The binder covers a patch of peptidyl-prolyl cis-trans isomerase where hydrophobic side chains from strands and a short helical stretch lie among polar and charged loops. The structures and binding effects here are model predictions, and experiments might show something different.

Target sequence: MSKDTVLLKTSLGDIKLRLNYESAPVTANNFAEYVEEGFFDGTIFHRVIKGFMVQGGGFTPDMKQKQTKAPIKLESDNGLKNKRGAVAMARTSDPNSATSQFFINHADNDFLNFAPGNPGYASFGEVIEGMEVVDKIAELETGRKGFHDDVPLQTVTLESACFV

Starting minibinder, 91 residues: SYYLMEAKKTVAEMKAGAKRAGDKELVGLTEEARREVDVLDAASGKASPAETQRLKNRVARVLVEIFAKRNGNSKVVKQLVRINKLIKAHK

On binder helix 3, F67 sits against target F52, F111, L112 and Y121. On helix 4, V77 and V81 meet target F52, while S74 and K78 reach target D150. The starting design is the first running best.

## Candidate 1: V77R+K88E

V77R+K88E yields a binder predicted to grip the target far less firmly than the running best. Originally, V77 touches target F52 and K88, also on helix 4, touches target D110. The edited binder cannot be placed reliably. A charge beside phenylalanine and an acid beside aspartate could both hurt, but their effects are not separated.

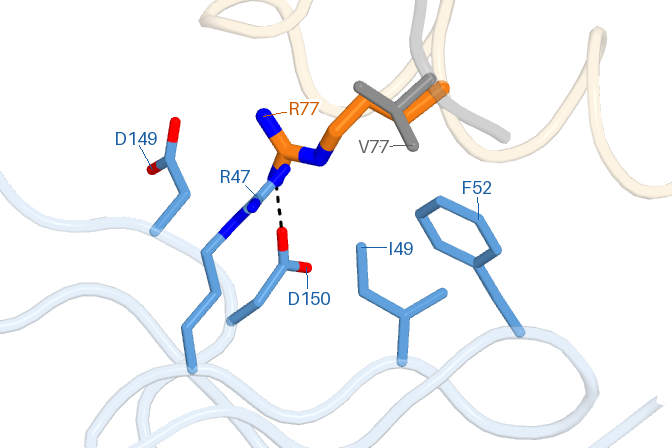
V77R near target R47, I49, F52 and D150, with the old side chain gray, the new one orange and target residues blue. Dashes in these pictures mark polar contacts in a single prediction; the text follows the consensus of the predictions, so the two can differ.

## Candidate 2: R61L

With R61L, predicted affinity stays about where it was. On helix 3, arginine lies against target N118, whereas leucine only grazes target P116. The arginine contact seems to contribute little, and the running best stands.

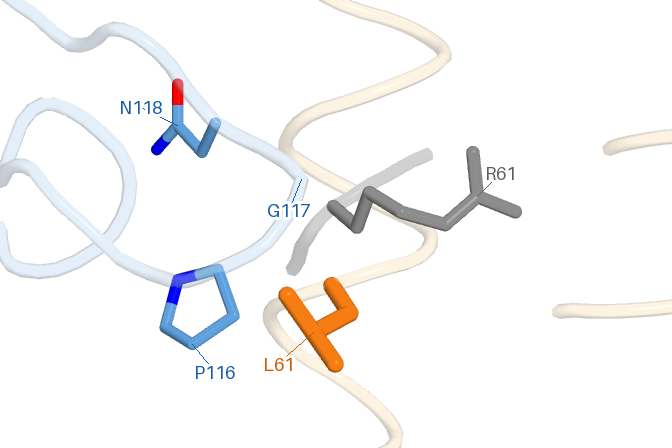
R61L beside target P116, G117 and N118.

## Candidate 3: K88H

Introduce K88H and the model shows no real shift in binding. Lysine rests against target D110, and histidine hydrogen-bonds to the same residue, plausibly an even trade. K88 stays.

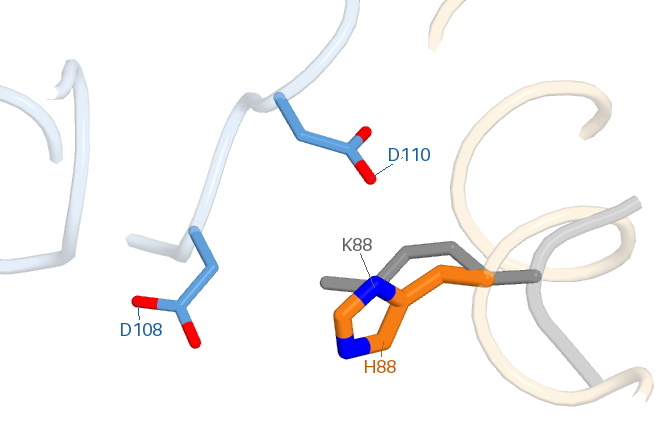
K88H with target D108 and D110.

## Candidate 4: R61K

Under R61K, computed affinity hardly moves. The positive charge remains while the contact slides from target N118 to G117, suggesting a loose fit along this loop. The edit is not kept.

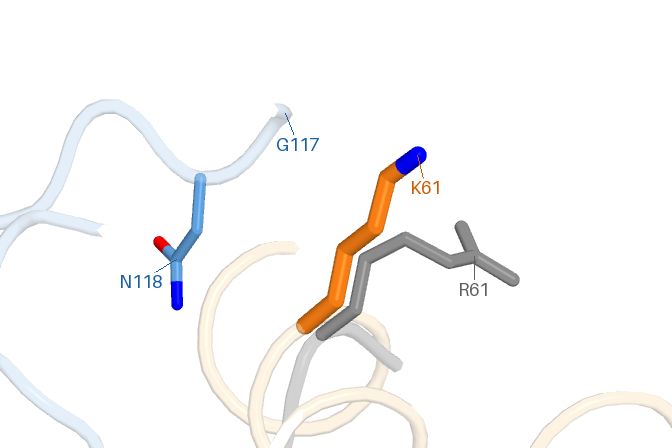
R61K beside target G117 and N118.

## Candidate 5: A60G+R61K

A60G+R61K yields a binder expected to hold the target about as firmly as the running best. On helix 3, glycine gives up alanine's faint contact with target F111, and lysine brushes target G117 in place of arginine's contact with N118. Apparently little is at stake in either, and the starting design stands.

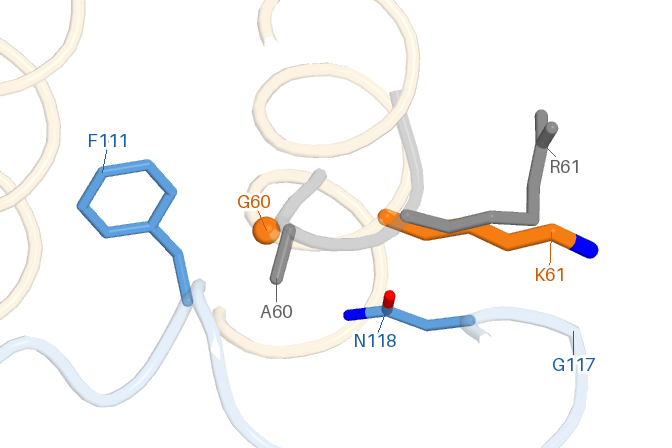
A60G+R61K near target F111, G117 and N118.

## Candidate 6: N84Q

With N84Q, predicted affinity rises. On helix 4, asparagine hydrogen-bonds to target D110 and touches F111. Glutamine, one methylene longer, keeps the F111 contact without that hydrogen bond, so the contacts do not explain the gain. N84Q enters the running best.

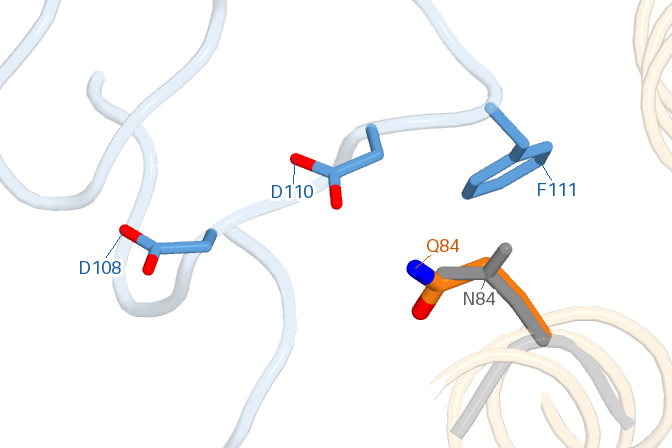
N84Q with target D108, D110 and F111.

## Candidate 7: K85G

Introduce K85G and the result is a decline in modelled binding. The helix 4 lysine hydrogen-bonds to the backbone of target G51, while glycine makes no lasting contact, and binder A60 also leaves target F111. The lost bond may matter, as may glycine's tendency to loosen helices. K85 stays.

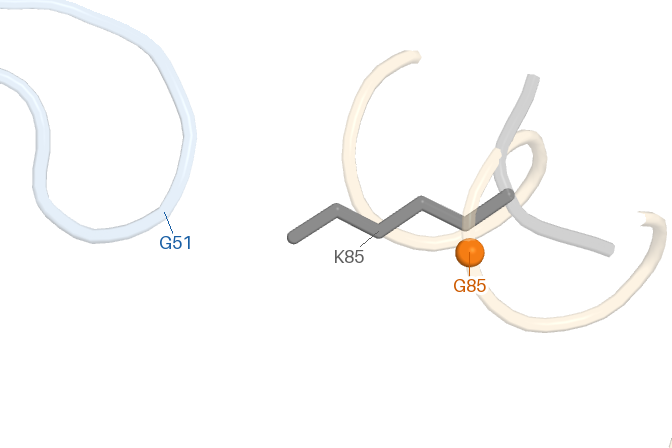
K85G beside target G51.

## Candidate 8: V64N

Under V64N, predicted affinity is essentially unmoved. On helix 3, asparagine keeps valine's contacts with target F111 and N118 and adds a hydrogen bond to the F111 backbone. Binder Q84 gains bonds to target D108 and N109, while binder K85 loses its bond to target G51. Gains and losses may cancel, and the edit is not kept.

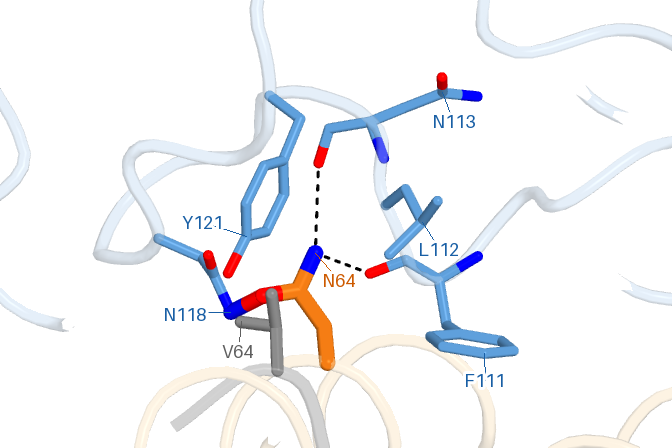
V64N among target F111, L112, N118 and Y121.

## Candidate 9: V81S

V81S yields a binder predicted to grip far less firmly than the running best. Valine on helix 4 presses against target F52, but serine only skims G51 and F52. A small hydroxyl side chain probably covers the aromatic ring poorly, and new contacts elsewhere do not compensate. V81 stays.

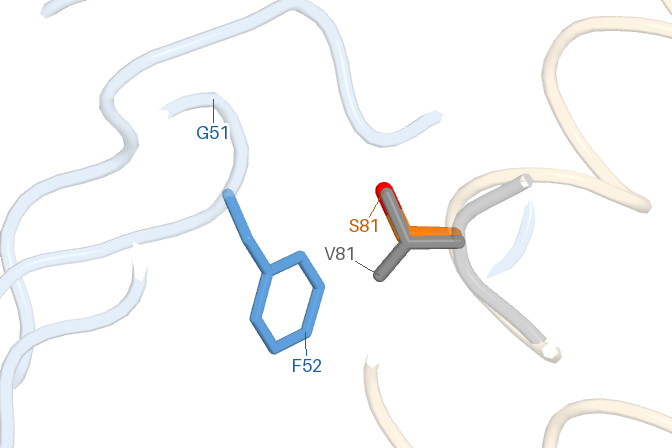
V81S beside target G51 and F52.

## Candidate 10: V64S+N71Q

With V64S+N71Q, computed affinity rises. Where valine simply rests against target F111 and N118, serine hydrogen-bonds to N118 and the F111 backbone. In the binder loop between helices 3 and 4, Q71 retains the backbone hydrogen bond to target R47 and adds bonds to target Y121 and the R91 backbone, perhaps through its longer reach. Neither edit is tested alone, and both join N84Q in the running best.

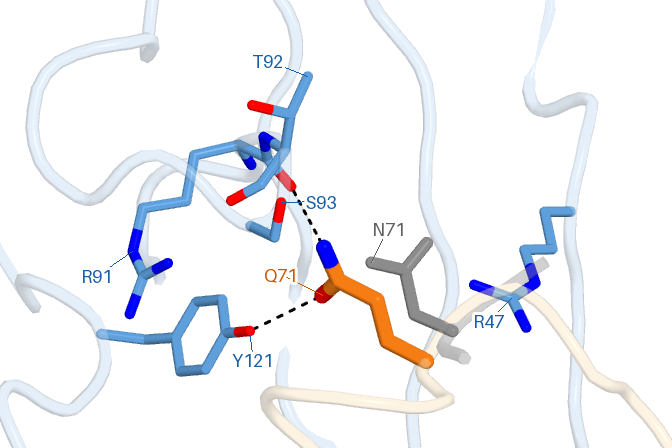
N71Q among target R47, R91, S93 and Y121.

## Candidate 11: L80W

Introduce L80W and predicted binding declines. Leucine on helix 4 scarcely reaches target F111, while tryptophan contacts F52, F111 and L112. However, binder F67 loses its contact with target F111, and binder S64 and Q84 lose hydrogen bonds to the target backbone. The bulky ring may crowd out better interactions. L80 stays.

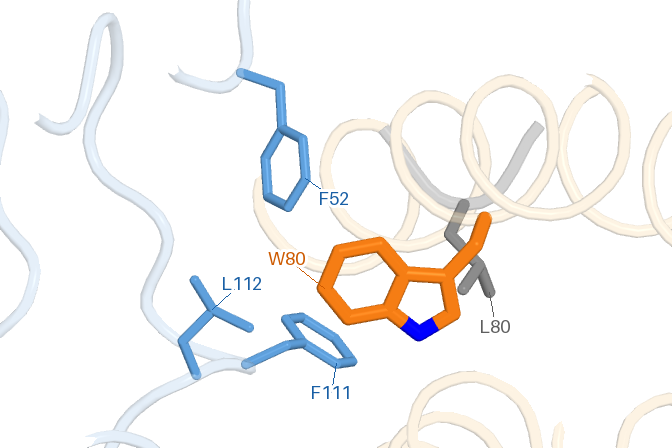
L80W with target F52, F111 and L112.

## Candidate 12: V77D

Under V77D, modelled affinity moves sharply downward. Aspartate trades valine's contact with target F52 for a salt bridge to target R47, and binder Q71 loses its backbone bond to that arginine. The ion pair probably cannot repay the cost of putting a charge in a hydrophobic spot. V77 stays.

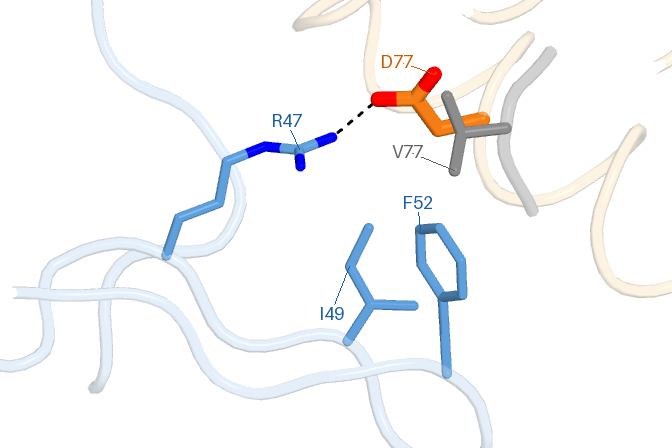
V77D near target R47, I49 and F52.

## Candidate 13: A60Y

A60Y yields a binder expected to grip the target more firmly than the running best. Alanine hardly reaches target F111, whereas tyrosine lies against both D110 and F111. Binder R61 gains contact with target G117 and N118, and binder A68 with target S93. The broader coverage seems to outweigh hydrogen bonds lost at binder S64, Q71 and Q84. A60Y is carried forward.

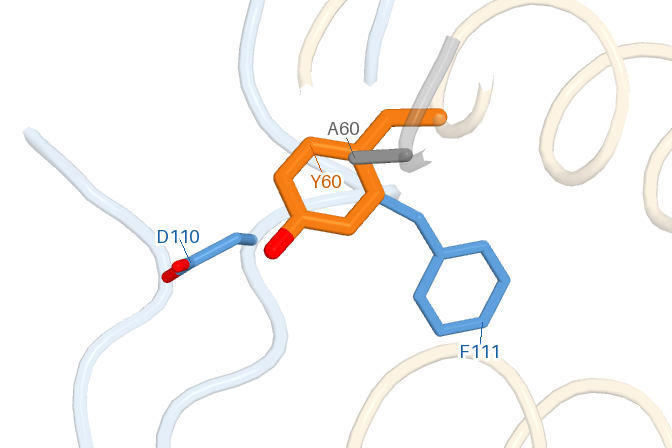
A60Y beside target D110 and F111.

## Candidate 14: R61L+S74Q

With R61L+S74Q, predicted affinity falls. Leucine keeps arginine's contacts with target G117 and N118, and glutamine on helix 4, like serine, touches target D149 and hydrogen-bonds to D150. Elsewhere, binder A68 leaves target S93 and binder K88 leaves target D110. R61L alone is neutral in the starting design, which casts suspicion on S74Q, though the background now differs. Neither edit is kept.

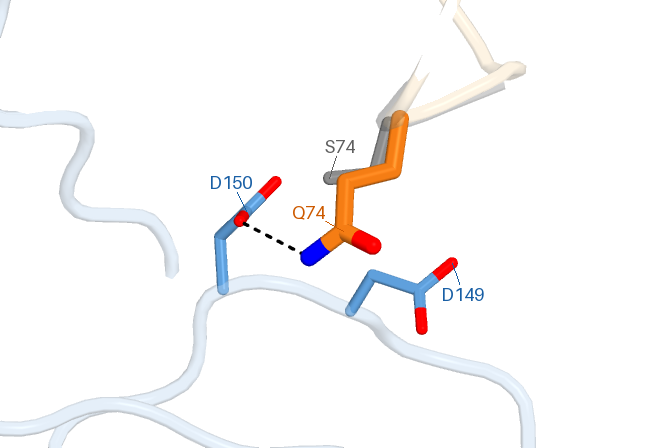
S74Q with target D149 and D150.

## Candidate 15: L80A

Introduce L80A and computed binding shows no clear shift. In this design neither side chain holds a stable contact with the target, and binder V81 picks up target F111. Position 80 seems to tolerate trimming better than added bulk. The running best is unchanged.

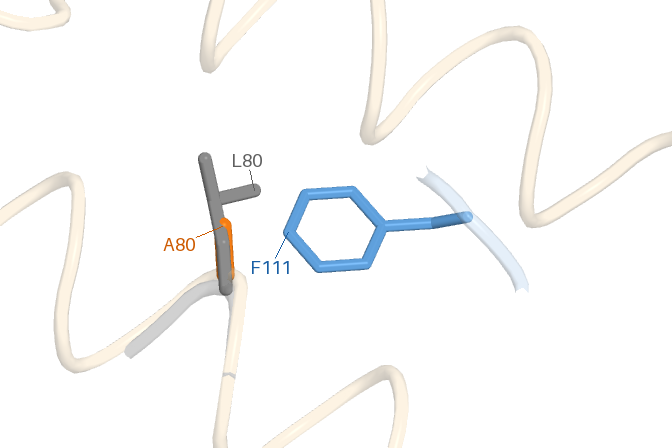
L80A near target F111.

## Candidate 16: R20L+Q84S

Under R20L+Q84S, predicted affinity stays roughly level. Binder position 20, on helix 1, has no persistent target contact before or after. S84 still touches target F111 but gives up glutamine's contacts with N109 and D110, including a hydrogen bond to the D110 backbone. Binder V81 gains target F111 while binder K88 loses target D110. The contacts do not clearly explain the tie, and neither edit is kept.

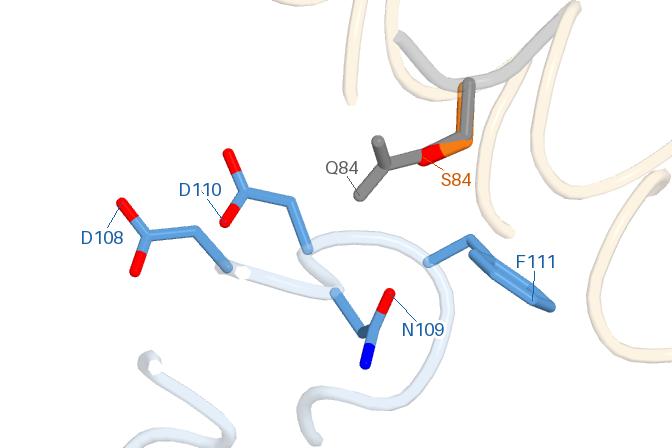
Q84S among target D108, N109, D110 and F111.

## The overall best design

The best design carries A60Y+V64S+N71Q+N84Q. It is predicted to bind far better than the start, and its interface is modelled with confidence.

Final sequence: SYYLMEAKKTVAEMKAGAKRAGDKELVGLTEEARREVDVLDAASGKASPAETQRLKNRVYRVLSEIFAKRQGNSKVVKQLVRIQKLIKAHK

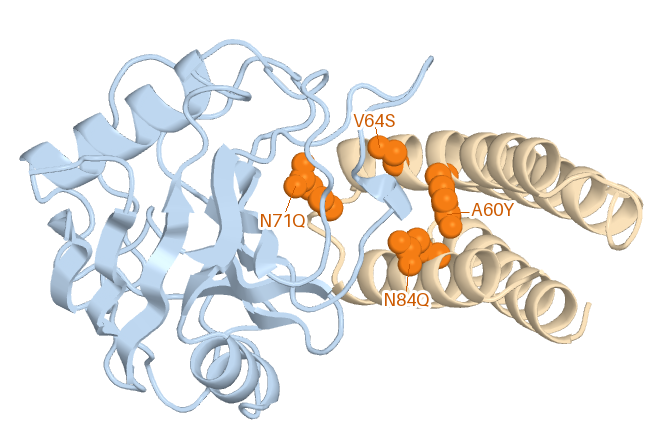
The whole final complex, with the target pale blue, the binder pale orange and the side chains that differ from the start as orange spheres.

## What this target wants

The predictions favor a hydrophobic center, with binder F67, V77 and V81 covering target F52, and binder Y60, L63 and F67 around target F111. F67 is never varied, so its role is inferred from contacts alone. An aromatic side chain at binder position 60 does better than alanine.

Around that center, they favor polar binder side chains: S64 and Q71 as a pair, glutamine over asparagine at 84, and K85 reaching the backbone of target G51. Binder S74 and K78 supply a hydrogen bond and a salt bridge to target D150. Binder positions 61 and 88 tolerate the single edits tried.

The changes to avoid are charge at binder position 77, serine at 81, tryptophan at 80, glycine at 85 and possibly a longer side chain at 74. A new salt bridge or a larger contact surface can still lower predicted affinity when it disturbs the packing around target F52 and F111.